Substitutions in a minibinder against RNA polymerase subunit omega

The target was DNA-directed RNA polymerase subunit omega from Nitrosomonas eutropha.

Target sequence: MARITVEDCLKVIPNRFNMTLAATVRARQISVGSTPMIDAGRDKPIVIALRELAQKKYNENILNTIR

Starting minibinder sequence: SDETLEEAFQKTGQLIFKEAYIFLGKVKLAASLGVKVKEDEVYRRLKRLRRKLKRLLKRMKRSGASSSVLRIVANTREEIKRVMRKIKRKLAAQ

The two are predicted to dock like this:
């Protein structure tokens, strides 16, 4: 759980382009003030977003929230 | 199977999009809050990111990225251009 793998994230979003894009969208939400859905500690927003994804806190549908 | 997450971002070219999208969000947040920014530094960084996104779009098209994914990146680049125009007008008025 402390260590995030590509495999863990790909189980949730099975496309590398879509997976990295979704995590980037979530990382920006966190960067601009959204509350993490996990215990974030001192992690950078992109790390928090990847940890959230590996824990299935969001999925590919997050891409529908941007235009 | 031992691929790091940074390597996955590198292989997809998404490090560039990540930098651009997150920075753009911070610039827009600062503007909405009325926070003073160093406009010349922000403009220069946006200009560099705009060029990097143009190259990324070409790579993504060659790699067969879907139209929806391409649109997200292209829209981000267009938004950077709009913010750059606003900043350029402010700098010219000084």

All structures and outcomes described here were predicted by computation, and none was tested experimentally.

The first candidate, with glutamate in place of Gln14 in binder helix 2 and glutamine in place of Ile72 in helix 4, ranked worse than the starting design. Gln14 had rested against target Thr20, and Ile72 against target Leu21 and Ile66, but the variant could not be placed reliably. Either the new charge or the loss of a hydrophobic side chain may have been responsible.

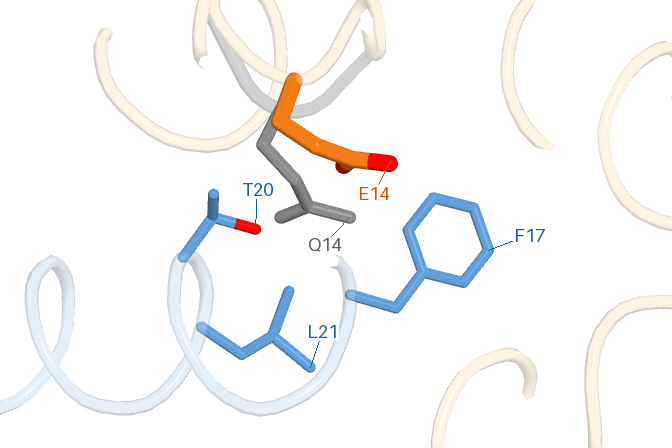
Glutamate in place of binder Gln14 near target Phe17, Thr20 and Leu21, with the old side chain gray, the new one orange and target residues blue. Dashes in these pictures mark polar contacts in a single prediction; the description keeps to bonds found in a majority of the models.

With glutamine in place of Lys18 in binder helix 2, computed binding went up. Both side chains lay against target Thr24 and Ile46, so a neutral amide may suit this partly hydrophobic spot better than a positive charge. Although binder Tyr21 lost its contact with target Ile66, this candidate became the running best.

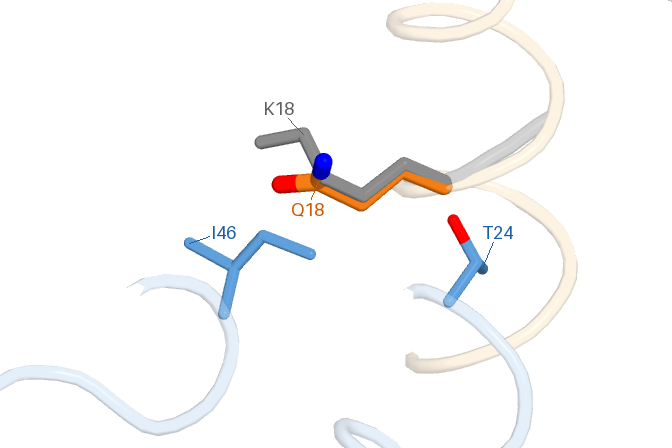
Glutamine in place of binder Lys18, with target Thr24 and Ile46.

Leucine in place of Ser68 and valine in place of Ile72, both in binder helix 4, were together expected to reduce affinity. Ser68 had no stable partner, and the leucine only grazed target Leu63. The valine kept the isoleucine's contacts with target Leu21 and Ile66. The contacts did not explain the decline, and the pair was set aside.

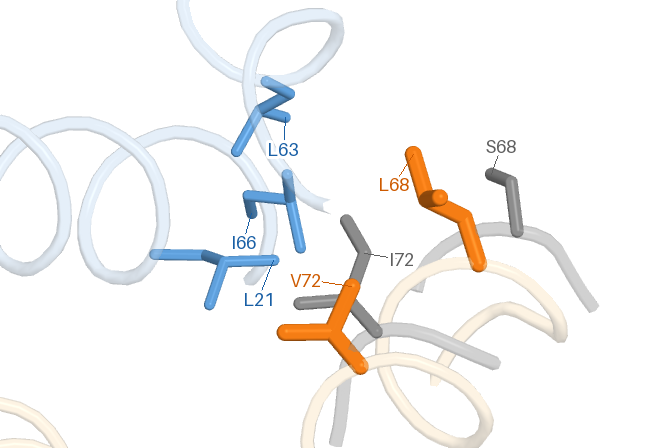
Valine in place of binder Ile72 and leucine in place of Ser68, with target Leu21, Leu63 and Ile66.

Glutamine in place of Tyr21 in binder helix 2 ranked far worse than the running best. The tyrosine had lain across target Thr24, Val25 and Arg28 and made a backbone hydrogen bond with that arginine. Without it, no dependable complex was predicted, suggesting that a flexible amide could not replace the broad surface of the ring.

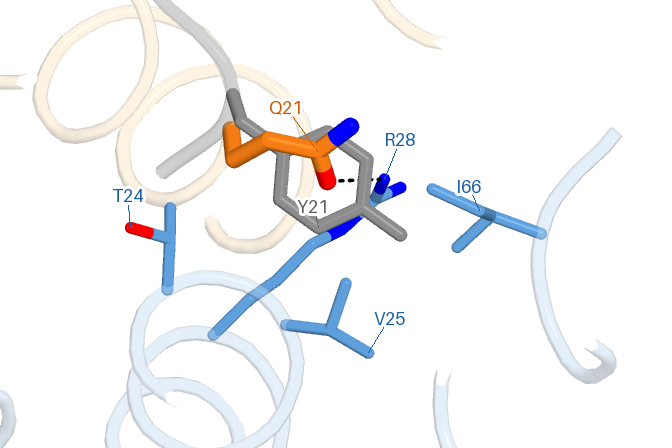
Glutamine in place of binder Tyr21, with target Thr24, Val25, Arg28 and Ile66.

Lysine in place of Glu3 in binder helix 1, combined with valine in place of Phe17 in helix 2, was predicted to be very harmful. Glu3 had touched target Val6 and formed a salt bridge with target Arg16, while binder Phe17 had covered target Leu21 and Thr24. The variant's position on the target was uncertain. Charge reversal beside an arginine and loss of an aromatic ring were both plausible causes.

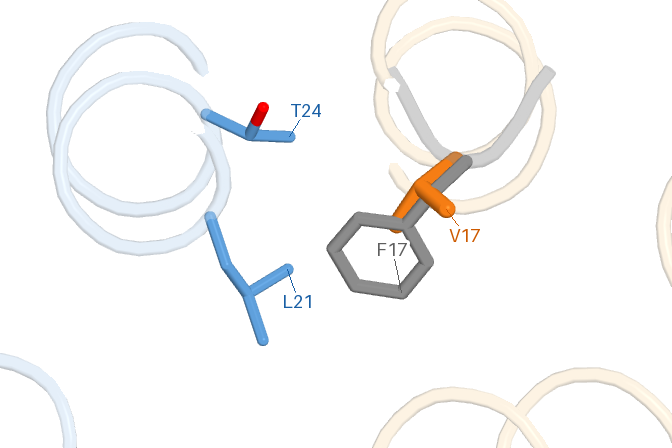
Valine in place of binder Phe17, with target Leu21 and Thr24.

With leucine in place of Ile72 in binder helix 4, computed binding went down. The leucine still reached target Ile66 but no longer met target Leu21. Because the two side chains are isomers, the result pointed to shape: branching next to the backbone may help this position reach Leu21.

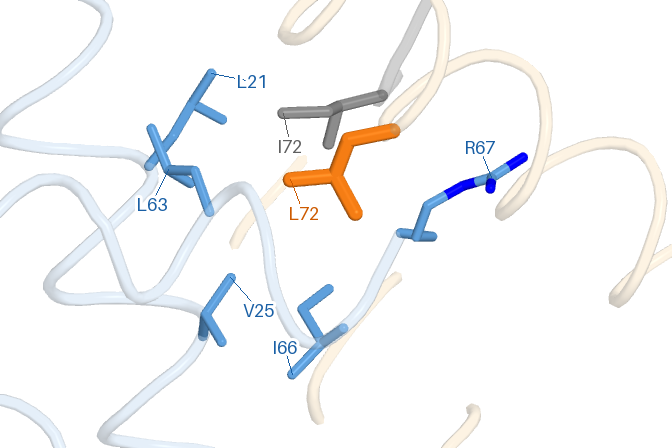
Leucine in place of binder Ile72, with target Leu21, Val25, Leu63, Ile66 and Arg67.

A candidate with tyrosine in place of Gln18 in binder helix 2 and lysine in place of Glu79 in helix 4 ranked worse. The tyrosine met the same target residues as the glutamine, Thr24 and Ile46. Position 79, previously without a lasting contact, now brought a positive charge to the edge of target Arg67, while binder Lys28 was no longer close to the like charge of target Arg28. Crowding at position 18 or repulsion at 79 might have outweighed that relief.

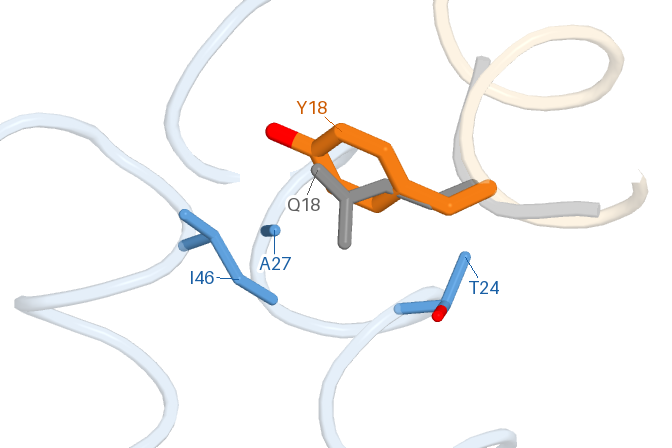
Tyrosine in place of binder Gln18, with target Thr24, Ala27 and Ile46.

Leucine in place of Phe9 in binder helix 1, together with glycine in place of Asn75 in helix 4, was predicted to be harmful. The phenylalanine had spanned target Thr20, Ile46 and Leu50, whereas the leucine reached only Thr20. The glycine gave up the asparagine's contact with target Arg67 and may also have loosened the helix, so either substitution could have contributed.

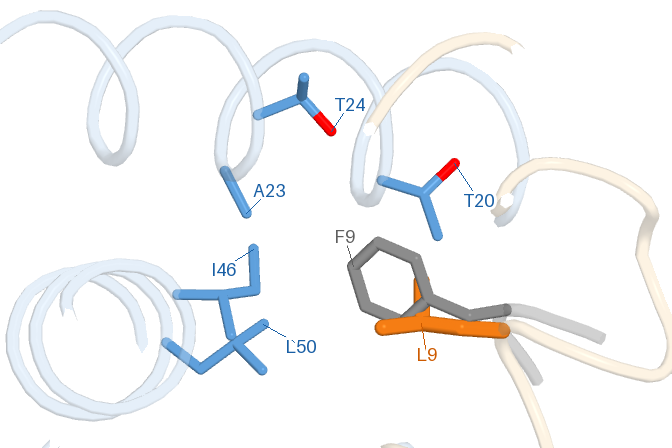
Leucine in place of binder Phe9, with target Thr20, Ala23, Thr24, Ile46 and Leu50.

Methionine in place of Leu5 in binder helix 1 and alanine in place of Leu24 in helix 2 were expected to reduce affinity greatly. Leu5 had nestled among target Ile4, Thr5, Val6 and Leu50, and Leu24 had only brushed target Arg28. No trustworthy arrangement emerged for the variant. Methionine may have fitted that hydrophobic patch poorly, although the alanine's effect could not be separated.

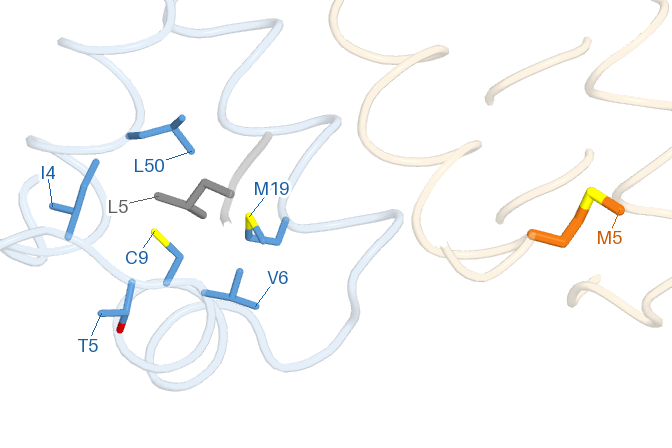
Methionine in place of binder Leu5, overlaid on the earlier design's pose, with target Ile4, Thr5, Val6, Cys9, Met19 and Leu50.

With asparagine in place of both Thr12 in binder helix 1 and Ile72 in helix 4, computed binding went down. Position 12 lost its hold on target Arg16 and Phe17, and position 72 kept target Ile66 but lost Leu21. New contacts from binder Gln14 to target Phe17 and from binder Tyr21 to target Ile66 apparently did not make up for the missing nonpolar surface.

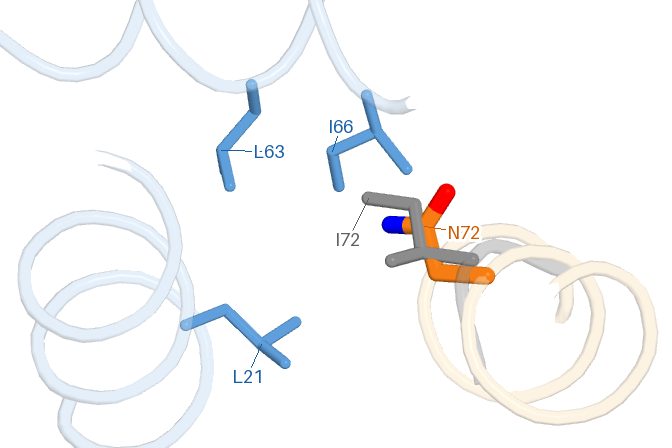
Asparagine in place of binder Ile72, with target Leu21, Leu63 and Ile66.

Leucine in place of Ser68 and lysine in place of Asn75, both in binder helix 4, were expected to enhance affinity. In the running best, Asn75 had simply leaned on target Arg67. The lysine kept that contact and added a hydrogen bond to the arginine's backbone, perhaps helped by its longer reach, while the leucine made a glancing contact with target Leu63 that the serine had lacked. Neither was tested alone, and both joined Gln18 in the new running best.

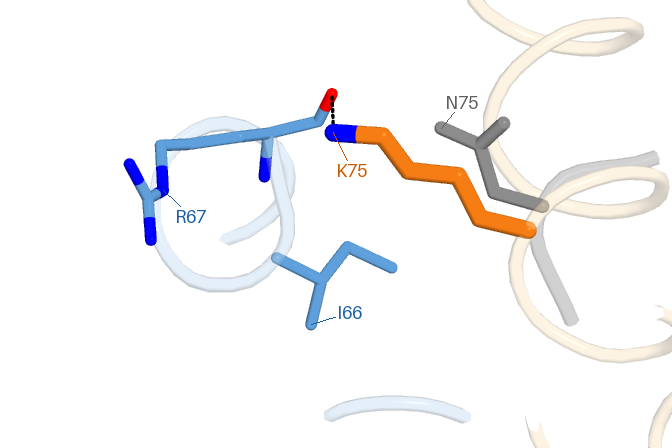
Lysine in place of binder Asn75, with target Ile66 and Arg67.

Leucine in place of Phe9 in binder helix 1, this time alone, ranked far worse. Contacts with target Ile46 and Leu50 again disappeared, leaving only Thr20. This tied the loss to position 9 and suggested that a hydrophobic side chain there needed the ring's reach to bridge the two target helices.

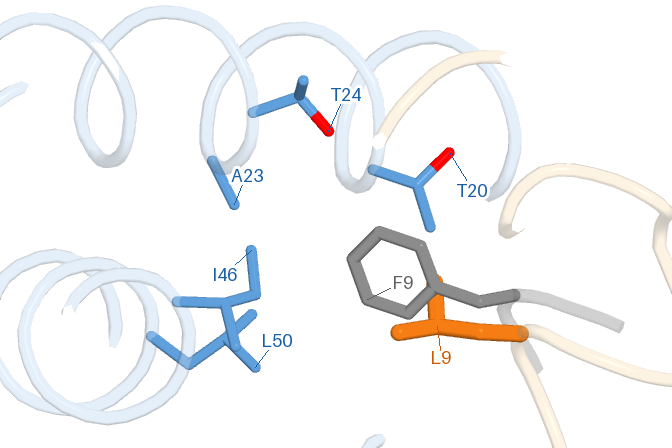
Leucine in place of binder Phe9, with target Thr20, Ala23, Thr24, Ile46 and Leu50.

Arginine in place of Phe17 in binder helix 2, paired with glutamate in place of Ser67 in helix 4, sent computed binding sharply down. The variant had no well-defined placement. Since Ser67 had made no consistent contact with the target, the likelier cause was the exchange of a ring for a charged group against target Leu21 and Thr24, though the pairing left this unproven.

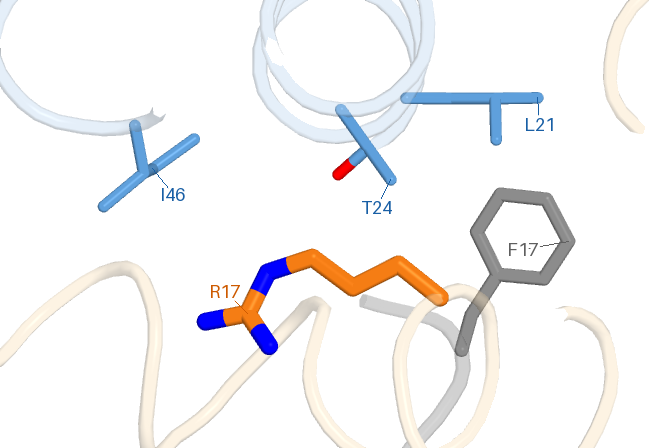
Arginine in place of binder Phe17, with target Leu21, Thr24 and Ile46.

Alanine in place of Val69 and valine in place of Ile72, both in binder helix 4, were predicted to be helpful. Val69 had pressed against target Leu21, whereas the alanine only skimmed target Phe17, Asn18 and Leu21. Val72 kept the isoleucine's contacts with target Leu21, Leu63 and Ile66. Elsewhere, binder Gln14 gained target Leu21, and binder Met60 and Ser63 in helix 3 reached target Phe17, although binder Lys75 lost its hydrogen bond. The smaller side chains may have let the binder settle closer. Valine at 72 had earlier been part of a pair that ranked worse, so its value may depend on its neighbours. Both substitutions entered the running best.

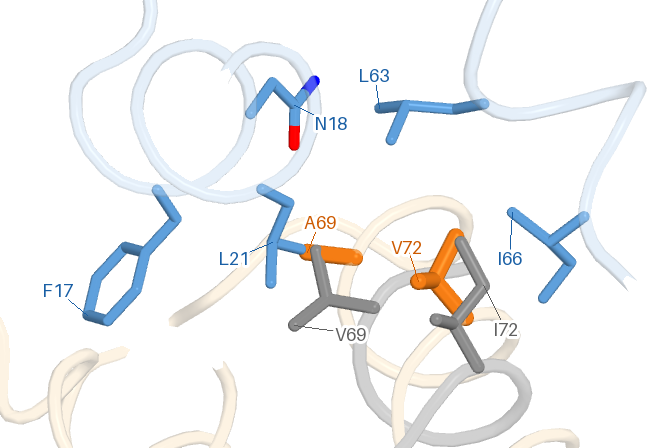
Valine in place of binder Ile72 and alanine in place of Val69, with target Phe17, Asn18, Leu21, Leu63 and Ile66.

A candidate with proline in place of Tyr21 in binder helix 2 and asparagine in place of Lys75 in helix 4 ranked far worse. The tyrosine had engaged target Thr24, Val25, Arg28 and Ile66, and the lysine target Ile66, but neither replacement held a contact. The binder shifted, bringing its Phe9, Ile16 and Phe17 against target Met19, Leu21 and Val25, respectively. Binder Thr12 parted from target Arg16, and binder Gln14 from target Thr20 and Leu21. Besides removing the aromatic ring, proline may have distorted the helix.

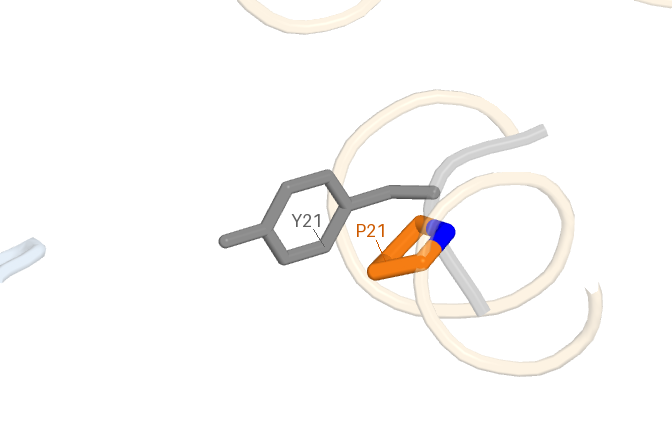
Proline in place of binder Tyr21, with the old binder overlaid on the new pose and no target residue near enough to draw.

Aspartate in place of Leu24 and leucine in place of Lys26, both in binder helix 2, were predicted to be strongly harmful. Leu24 had made only light contact with target Arg28, and Lys26 with target Ser31 and Val32, yet the variant could not be positioned with any certainty. Such marginal contacts did not account for the loss, which may have reflected a disturbance of the binder's own fold. Neither substitution was kept.

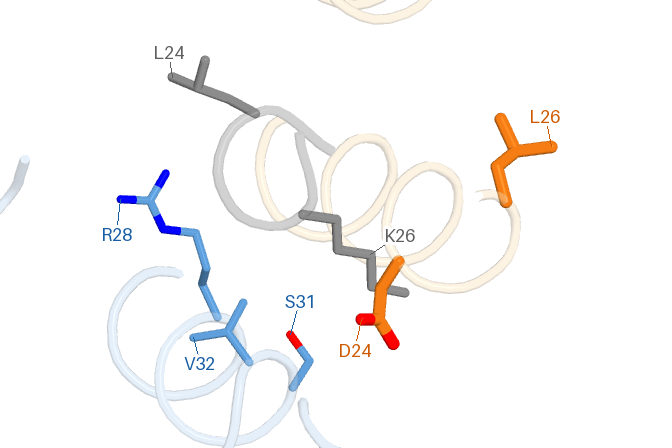
Aspartate in place of binder Leu24 and leucine in place of Lys26, overlaid on the earlier design's pose, with target Arg28, Ser31 and Val32.

The best design overall carried Gln18, Leu68, Ala69, Val72 and Lys75. It ranked far better than the starting design, and its interface was predicted with confidence.

Final sequence: SDETLEEAFQKTGQLIFQEAYIFLGKVKLAASLGVKVKEDEVYRRLKRLRRKLKRLLKRMKRSGASSLALRVVAKTREEIKRVMRKIKRKLAAQ

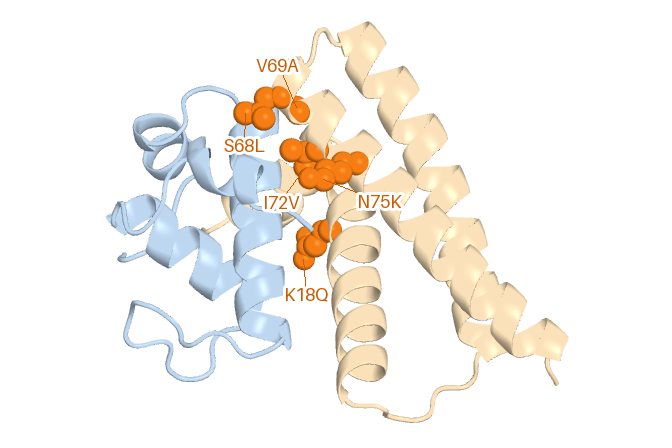
The whole final complex, with the target pale blue, the binder pale orange and the side chains that differ from the start as orange spheres.

For this target, the predictions favored a binder with aromatic side chains at the centre of the interface: Phe9 against target Thr20 and Ile46, and Tyr21 across target Thr24, Val25, Arg28 and Ile66. Single substitutions supported both. Binder Phe17 over target Leu21 and Thr24, Leu5 beside target Leu50 and Thr12 beside target Arg16 also appeared worth keeping, although that evidence came only from pairs. Around this centre, the predictions preferred neutral glutamine to lysine at binder position 18, and a beta-branched hydrophobic residue at 72 that reached target Leu21. On binder helix 4, valine at 72 was favored together with a small alanine at 69, and leucine at 68 together with lysine at 75.

The predictions disfavored smaller or polar replacements for the aromatic residues, and leucine or an amide side chain at binder position 72. Paired substitutions also argued, less conclusively, against reversing the charge facing target Arg16, putting proline or glycine into the contacting helices, and assuming that a lightly engaged residue such as binder Leu24 was free to change.